# Fitting a minibinder to a KaiB domain

The starting design was an 89-residue minibinder with two helices joined by a loop, and it could not be placed on its target with any confidence. That target was a KaiB domain-containing protein from Actinomycetes, whose sequence here may cover only one domain. All structures and binding effects below came from a prediction model, and none from a laboratory test.

Target: MSAQRGRREGLWVSTPMTTYSFRLYVVGQTPRSASAASNLRGLCDTYLPGCHEIEVIDAATRPDLAEEERILATPTVIRVAPLPKFRVIGDLSDQGRVARFLGLPGVNAASPDGPER

Starting binder: NEEEEEEEEEEEEEESEDEDKEKQIKILRRYIRFYKRMAKRAREYLKNYNDDDDDTGGIKKSELKFFLEEALEPKKNLRKLIKKIKKNQ

This is the structural model for those sequences.
Amino acid sequence: MSAQRGRREGLWVSTPMTTYSFRLYVVGQTPRSASAASNLRGLCDTYLPGCHEIEVIDAATRPDLAEEERILATPTVIRVAPLPKFRVIGDLSDQGRVARFLGLPGVNAASPDGPER
Amino acid sequence: NEEEEEEEEEEEEEESEDEDKEKQIKILRRYIRFYKRMAKRAREYLKNYNDDDDDTGGIKKSELKFFLEEALEPKKNLRKLIKKIKKNQ
């Protein structure tokens, strides 16, 4: 007679799997590259918990990929899915701005009366 | 654009040297090509800059110029490194 442990029946997630995919282009293993990657991961954990994929591409070893995306400067993050593509250049430290330019959900919830440039 | 003319003679002299050095130089030349093409794209973007065109996530024109200039320093340093590797065999 097996013990009947209460398994949580609601573990399946019925939400559609809308996964946001990002590529972060950097050059080299530098503090700027590490900071940009950390900022992007934090941003995605905040706005897209469990619904994101991040690929960090070092243009120093994969310049062909950076050329295909026509990178203007590094660091640069590109939202490659869902379409349309968005991109942001810089160290990605301003999460609100980055989330807004990447078209992420929920970005305007906290600041209704202070427009920024 | 014209960075090849100074290295042409050196490449011929180094044929009998270490494979690892050749691989290093090849990698460094890929980095230089990346910076050259990135700078070219950024300059073309600046020439055609339109406030309605937001491919860069709302980056200001002055910030893009700053990043463009920052990218040129690594290219110069990489060319110097290639010359140093070739002379130190």
């Amino acid at each position: 007679m097996s013990a009947q442990r209460g398994r949580r029946e609601g573990l399946w997630v019925s939400t559609p799997m809308t996964t946001y995919s990002f590529r972060l282009y950097v050059v080299g293993q530098t503090p700027r590259s590490a900071s940009a990657a950390s900022n992007l991961r934090g941003l995605c954990d905040t706005y897209l918990p469990g619904c994101h994929e991040i690929e960090v591409i070092d243009a120093a070893t994969r310049p062909d990929l950076a050329e295909e995306e026509r990178i203007l400067a590094t660091p640069t993050v590109i939202r490659v899915a869902p379409l349309p593509k968005f991109r942001v250049i810089g160290d990605l430290s301003d999460q609100g701005r980055v989330a807004r330019f990447l078209g992420l959900p929920g970005v305007n919830a906290a600041s209704p009366d202070g427009p920024e440039r | 654009n014209e960075e090849e003319e100074e290295e042409e003679e050196e490449e011929e002299e180094e044929e009998s040297e270490d494979e690892d050095k050749e691989k290093q130089i090849k990698i460094l030349r890929r980095y230089i090509r990346f910076y050259k093409r990135m700078a070219k794209r950024a300059r073309e973007y600046l020439k055609n800059y339109n406030d309605d065109d937001d491919d860069t996530g709302g980056i200001k024109k002055s910030e893009l110029k700053f990043f463009l200039e920052e990218a040129l320093e690594p290219k110069k340093n990489l060319r110097k490194l290639i010359k140093k590797i070739k002379k130190n065999q």

Each trial edited the reference, meaning the best design so far, and was compared with it.

## The N-terminus and the connecting loop

Trial 1 made E2→D near the binder's N-terminus, where the unsettled pose left no contacts to assign. In terms of predicted binding, the edit left the binder on par with the reference. The shorter acid still gave no reliable pose and was not kept.

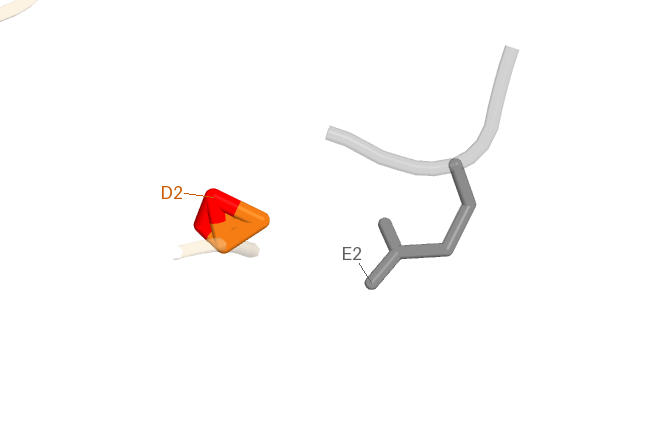
E2→D, with the old binder laid onto the new pose and no target residue nearby; close-ups show old side chains in gray, new ones in orange and target residues in blue. Only one of the repeated predictions is pictured each time, with dashes for its possible hydrogen bonds; the text goes by what most predictions agree on, which may be fewer bonds.

Trial 2 made K60→F in the connecting loop, where the lysine likewise had no assignable partner. The edit yielded a binder predicted to be tighter, and this became the reference. A pose emerged with F60 against target R97 and F101. An aromatic ring can rest on both another ring and an arginine side chain, which probably supplied an anchor, whereas lysine would have brought like charges together.

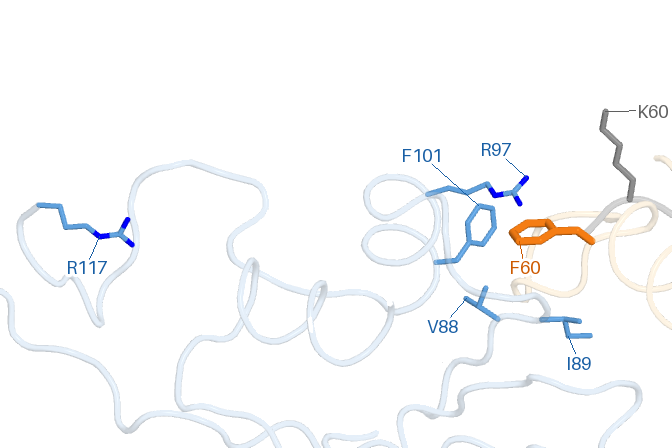
K60→F beside target V88, I89, R97 and F101.

## Helix 1 along the target's 71–74 loop

Trial 3 made Y45→F in helix 1, where the tyrosine lay against target L72. The variant looked neither better nor worse than the reference in the predictions, so tyrosine stayed. Phenylalanine kept the contact, suggesting that the hydroxyl added little, although binder D55 lost touch with target F101.

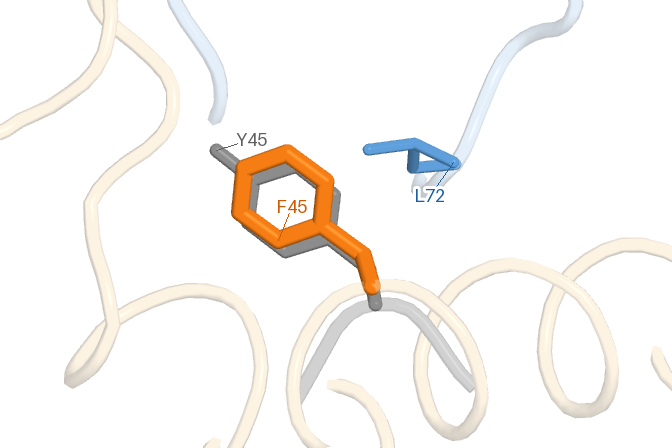
Y45→F beside target L72.

Trial 4 made M38→L, replacing a helix 1 methionine that touched target I71, L72, A73 and T74. The edit improved predicted binding and was carried forward. Leucine kept all but T74, while binder Y31, F34 and F60 gained contacts with target G28, A60 and V88, respectively. A more compact hydrophobic side chain may have let the surrounding surfaces settle together.

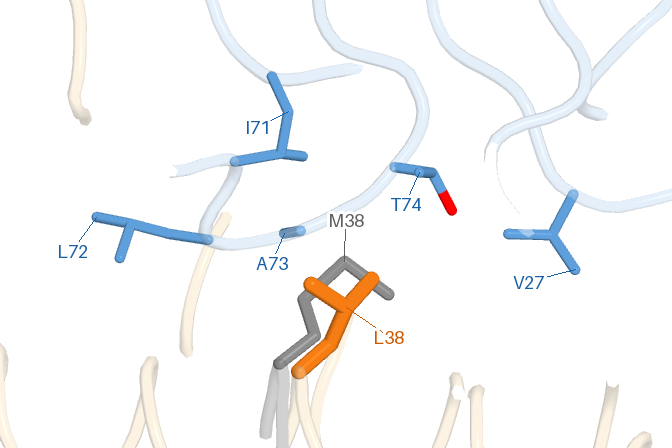
M38→L beside target V27, I71, L72, A73 and T74.

## The connecting loop at the target's strand

Trial 5 made G58→H, at a loop glycine that formed a backbone-to-backbone hydrogen bond with target I89. By prediction, this made the binder far inferior to the reference, and it was rejected. No dependable pose remained. Glycine can adopt backbone angles and enter spaces that histidine cannot, and the pairing with the target's strand may have needed either freedom.

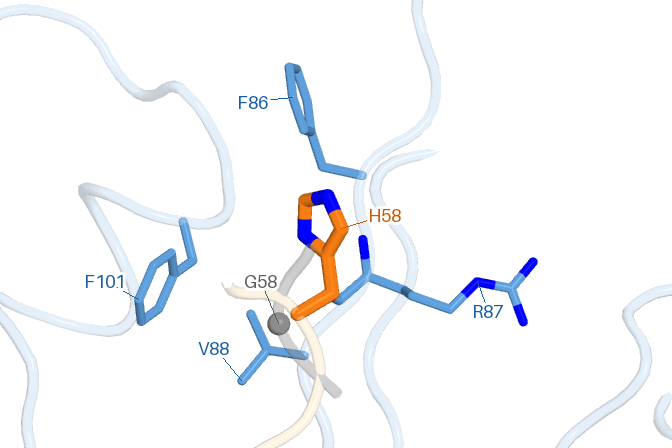
G58→H beside target F86, R87, V88 and F101.

Trial 6 made T56→E, at a loop position with no lasting target contact. It yielded a binder computed to be about equivalent to the reference and was set aside. Glutamate found no partner either, which probably explained the tolerance, though binder F34 picked up target T74.

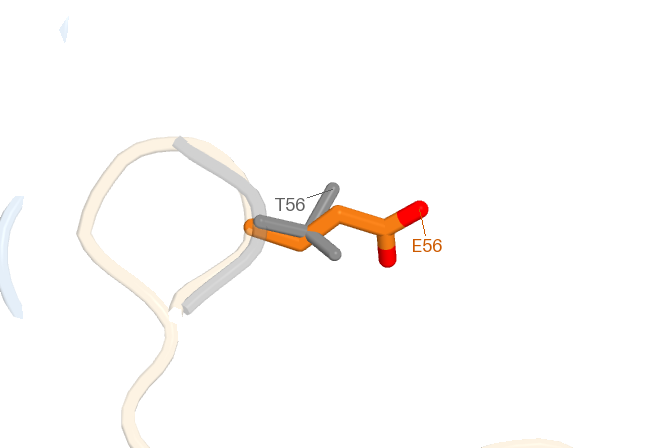
T56→E, with no target residue close enough to draw.

Trial 7 made F60→W, enlarging the binder ring that sat on target V88, R97 and F101. The variant looked like a much worse binder in the predictions, so phenylalanine stayed. The pose became uncertain. The site apparently suited a single ring and lacked room for tryptophan's fused pair.

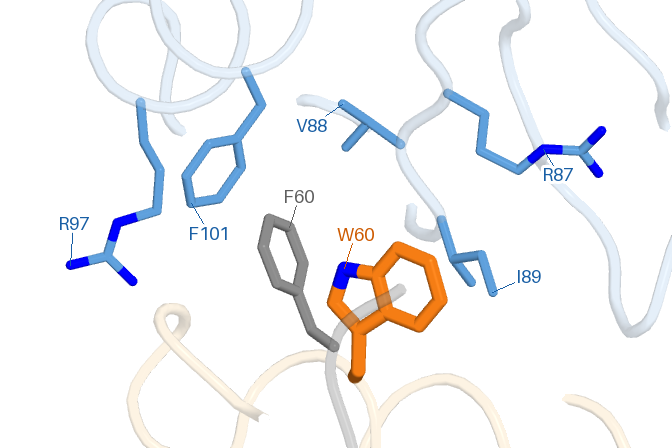
F60→W beside target R87, V88, I89, R97 and F101.

## The two helices and the surface between them

Trial 8 made P74→E in helix 2, where the proline had no consistent contact with the target. The edit improved modelled binding and entered the reference. Glutamate made no steady contact either. Binder R41 traded its salt bridge with target E67 for packing on target R70, and binder F67 reached target G90, while binder Y31 and I59 let go of target G28 and L72. Proline disrupts helical hydrogen bonding, so removing it plausibly helped indirectly by steadying the helix.

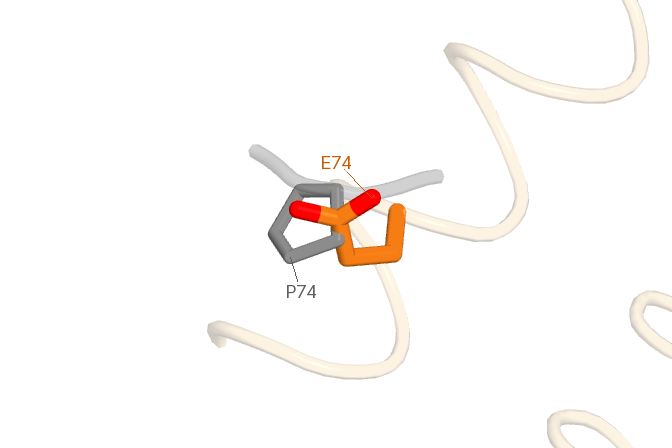
P74→E, with no target residue within drawing range.

Trial 9 made A42→M, at a helix 1 alanine that only grazed target L72. In terms of predicted binding, the result was far inferior to the reference and was dropped. The binder could no longer be placed reliably. Alanine's light contact probably marked a narrow gap that methionine overfilled.

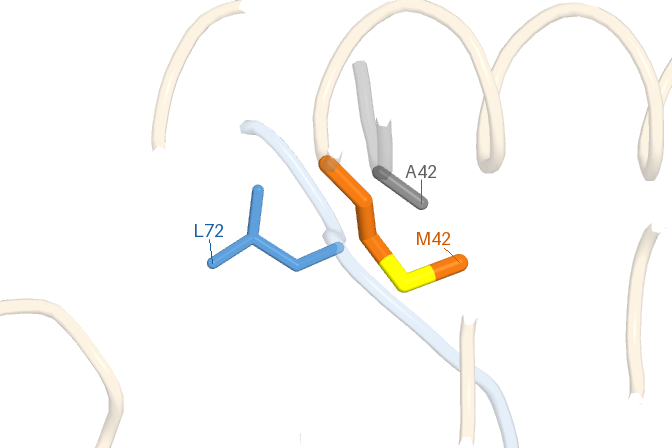
A42→M beside target L72.

Trial 10 made L64→I in helix 2, where leucine rested on target L72 and I89. This yielded a binder predicted to be looser, so leucine stayed. Isoleucine only brushed those residues, binder G58 lost its hydrogen bond to target I89, and binder R41 left target R70. Branching nearer the backbone seemed to shorten the side chain's useful reach.

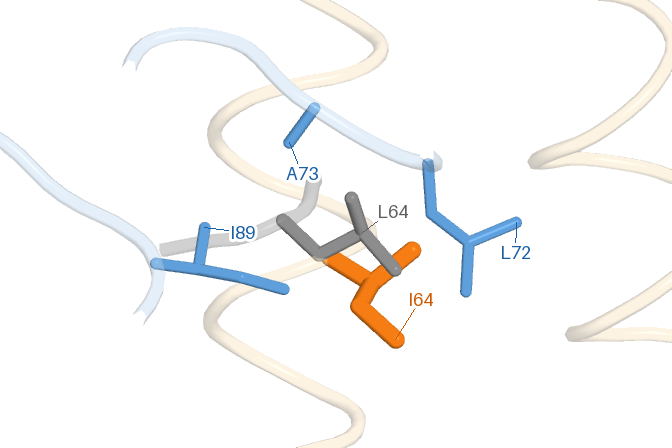
L64→I beside target L72, A73 and I89.

Trial 11 made the same exchange in helix 1, L38→I, at the leucine touching target I71, L72 and A73. The variant looked far worse than the reference in the model and was discarded. Isoleucine kept all three partners, and binder Y31 and F34 gained target G28 and T74. However, the salt bridge from binder R37 to target E67 disappeared, as did the G58 backbone bond and binder F60's contact with target R97. A branch at the β-carbon may have shifted the helix enough to disturb the loop.

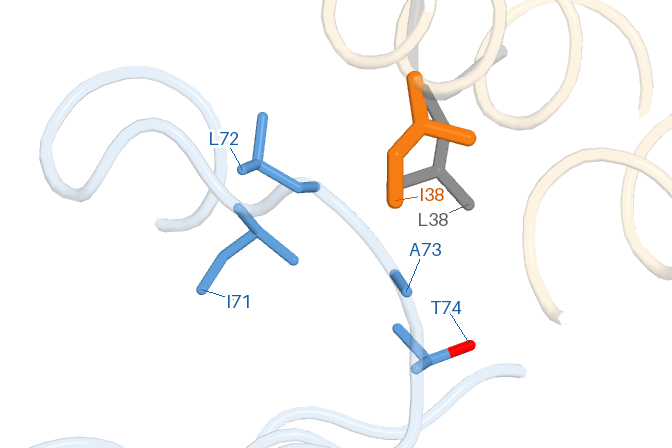
L38→I beside target I71, L72, A73 and T74.

Trial 12 made Y35→V, at a helix 1 tyrosine in marginal contact with target V27. The edit hardly moved predicted binding and was not adopted. Valine touched V27 just as lightly, suggesting little need for the ring. Changes elsewhere may have cancelled out: binder R41 regained its salt bridge with target E67, for example, while binder L38 and L64 lost target L72.

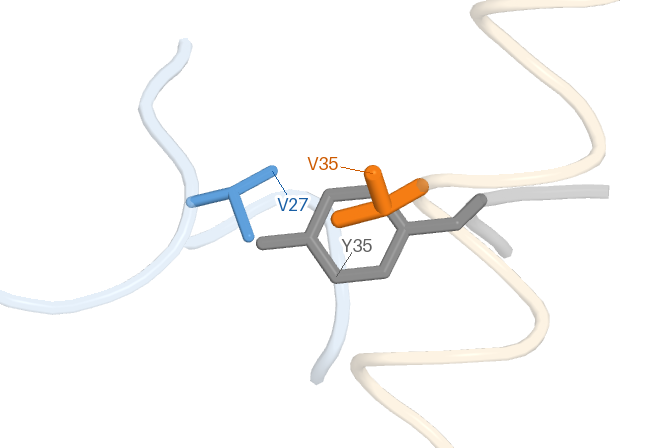
Y35→V beside target V27.

Trial 13 made L38→V, returning to the binder leucine on target I71, L72 and A73. By prediction, the binder was far inferior to the reference, and leucine again stayed. No trustworthy pose was found. Valine is shorter than leucine and shares isoleucine's β-branch. Since methionine had also supported a pose, the position seemed to need some reach without bulk beside the backbone.

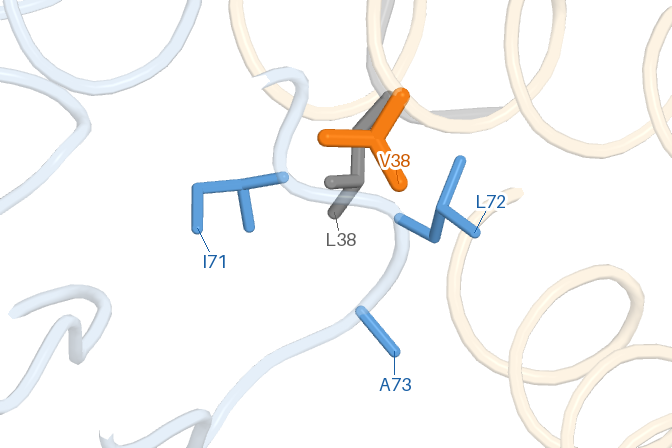
L38→V beside target I71, L72 and A73.

Trial 14 made E63→Q, at a helix 2 glutamate that formed a salt bridge with target R97. It yielded a binder expected to be much looser and was rejected. The model lost confidence in the pose. Glutamine is nearly the same size but neutral, so the negative charge was probably what mattered.

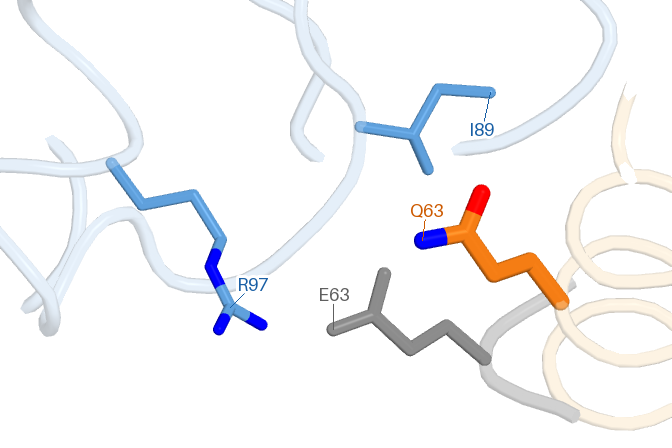
E63→Q beside target I89 and R97.

## The N-terminus and the early turns of helix 1

Trial 15 repeated E2→D on the current reference, in which E2 had no stable target contact. This time the variant looked like a better binder in the predictions and was kept. Aspartate had no stable contact either, so the contacts offered no explanation for the gain.

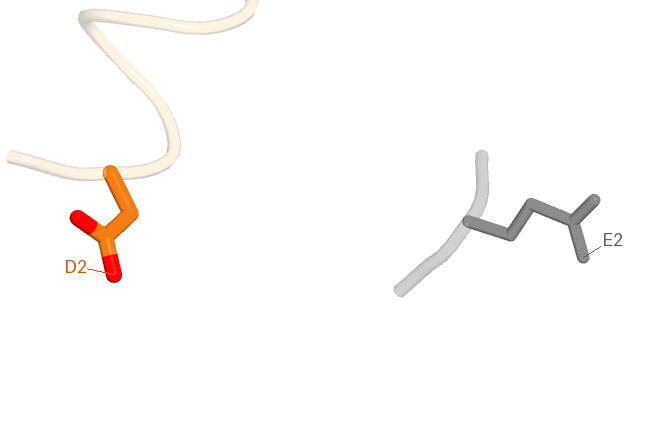
E2→D, with the old binder laid onto the new pose and no target residue nearby.

Trial 16 made Y31→M, replacing a helix 1 ring that lay on target V27 and A60. The edit severely impaired predicted binding and was not retained. Methionine kept both contacts and added target G28, but binder F34 moved from target A60 to A66, and binder I59 lost target R87 and I89. The rigid ring may have held the helix in a position that flexible methionine could not maintain.

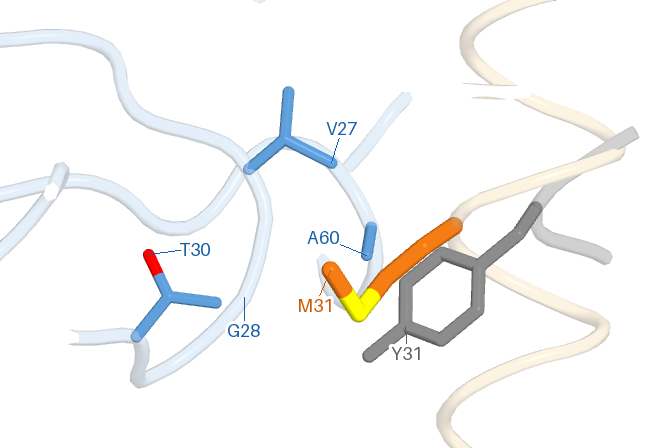
Y31→M beside target V27, G28, T30 and A60.

Trial 17 made S16→G + F34→A, both in helix 1. The serine had no regular target partner, while the phenylalanine touched target V27, A59 and A60. In terms of predicted binding, the pair made the binder superior, and both edits joined the reference. G16 remained out of steady contact, and A34 kept V27 and A60. Binder Y31 now packed against and hydrogen-bonded to target D58, and binder I59 regained target L72, although binder L38, R41 and F67 each lost a contact. Removing the ring may have made room for Y31, but neither edit was tested alone, so neither could be credited.

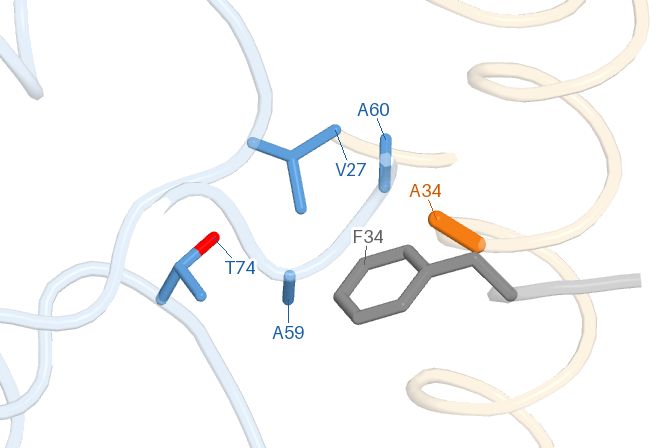
F34→A beside target V27, A59, A60 and T74.

## The connecting loop between target L72 and I89

Trial 18 made I59→E, at a loop isoleucine nestled against target L72, R87 and I89. The edit yielded a binder predicted to be looser, so isoleucine stayed. Glutamate instead packed on target R97 and formed a salt bridge with it, and binder F60 gained target I89. Meanwhile the G58 backbone bond vanished, along with binder Y31's contacts to target D58. The new charge pair apparently could not repay the lost hydrophobic packing and hydrogen bonds.

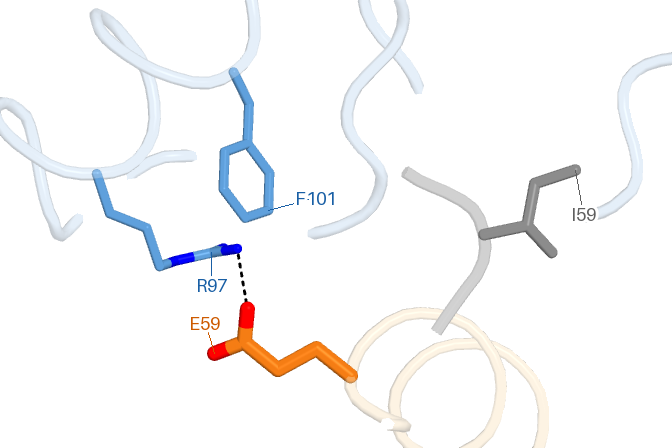
I59→E beside target R97 and F101, with the old binder laid onto the new pose.

## The whole interface

The best design came from trial 17 and carried E2→D + S16→G + F34→A + M38→L + K60→F + P74→E. It had a confidently modelled interface and was predicted to bind far better than the start.

Final binder: NDEEEEEEEEEEEEEGEDEDKEKQIKILRRYIRAYKRLAKRAREYLKNYNDDDDDTGGIFKSELKFFLEEALEEKKNLRKLIKKIKKNQ

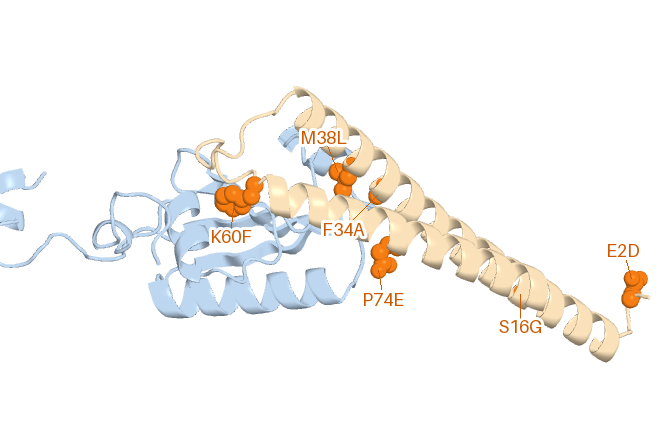
The final complex, with the target in pale blue, the binder in pale orange and side chains that differ from the start as orange spheres.

The predictions favored a closely fitted, mostly hydrophobic interface. In binder helix 1, they favored tyrosine at 31 against target V27, D58 and A60, leucine at 38 against target I71 and L72, and a small residue at 42. Alanine at 34 was favored only as part of a pair, while positions 35 and 45 tolerated the replacements tried.

In the binder's loop, they favored glycine at 58 for backbone pairing with target I89, hydrophobic isoleucine at 59, and phenylalanine at 60 against target R97 and F101. Helix 2 did best with leucine at 64, glutamate rather than proline at 74, and a negative charge at 63. In the final model, binder E63 had changed partners to join binder E70 in pairing with target R32, despite lying near the like charge of target D91.

The predictions argued against extra bulk at binder positions 42, 58 and 60, β-branching at 38 and 64, replacing the ring at 31 with a flexible chain, neutralizing 63, and trading the hydrophobic packing at 59 for a salt bridge.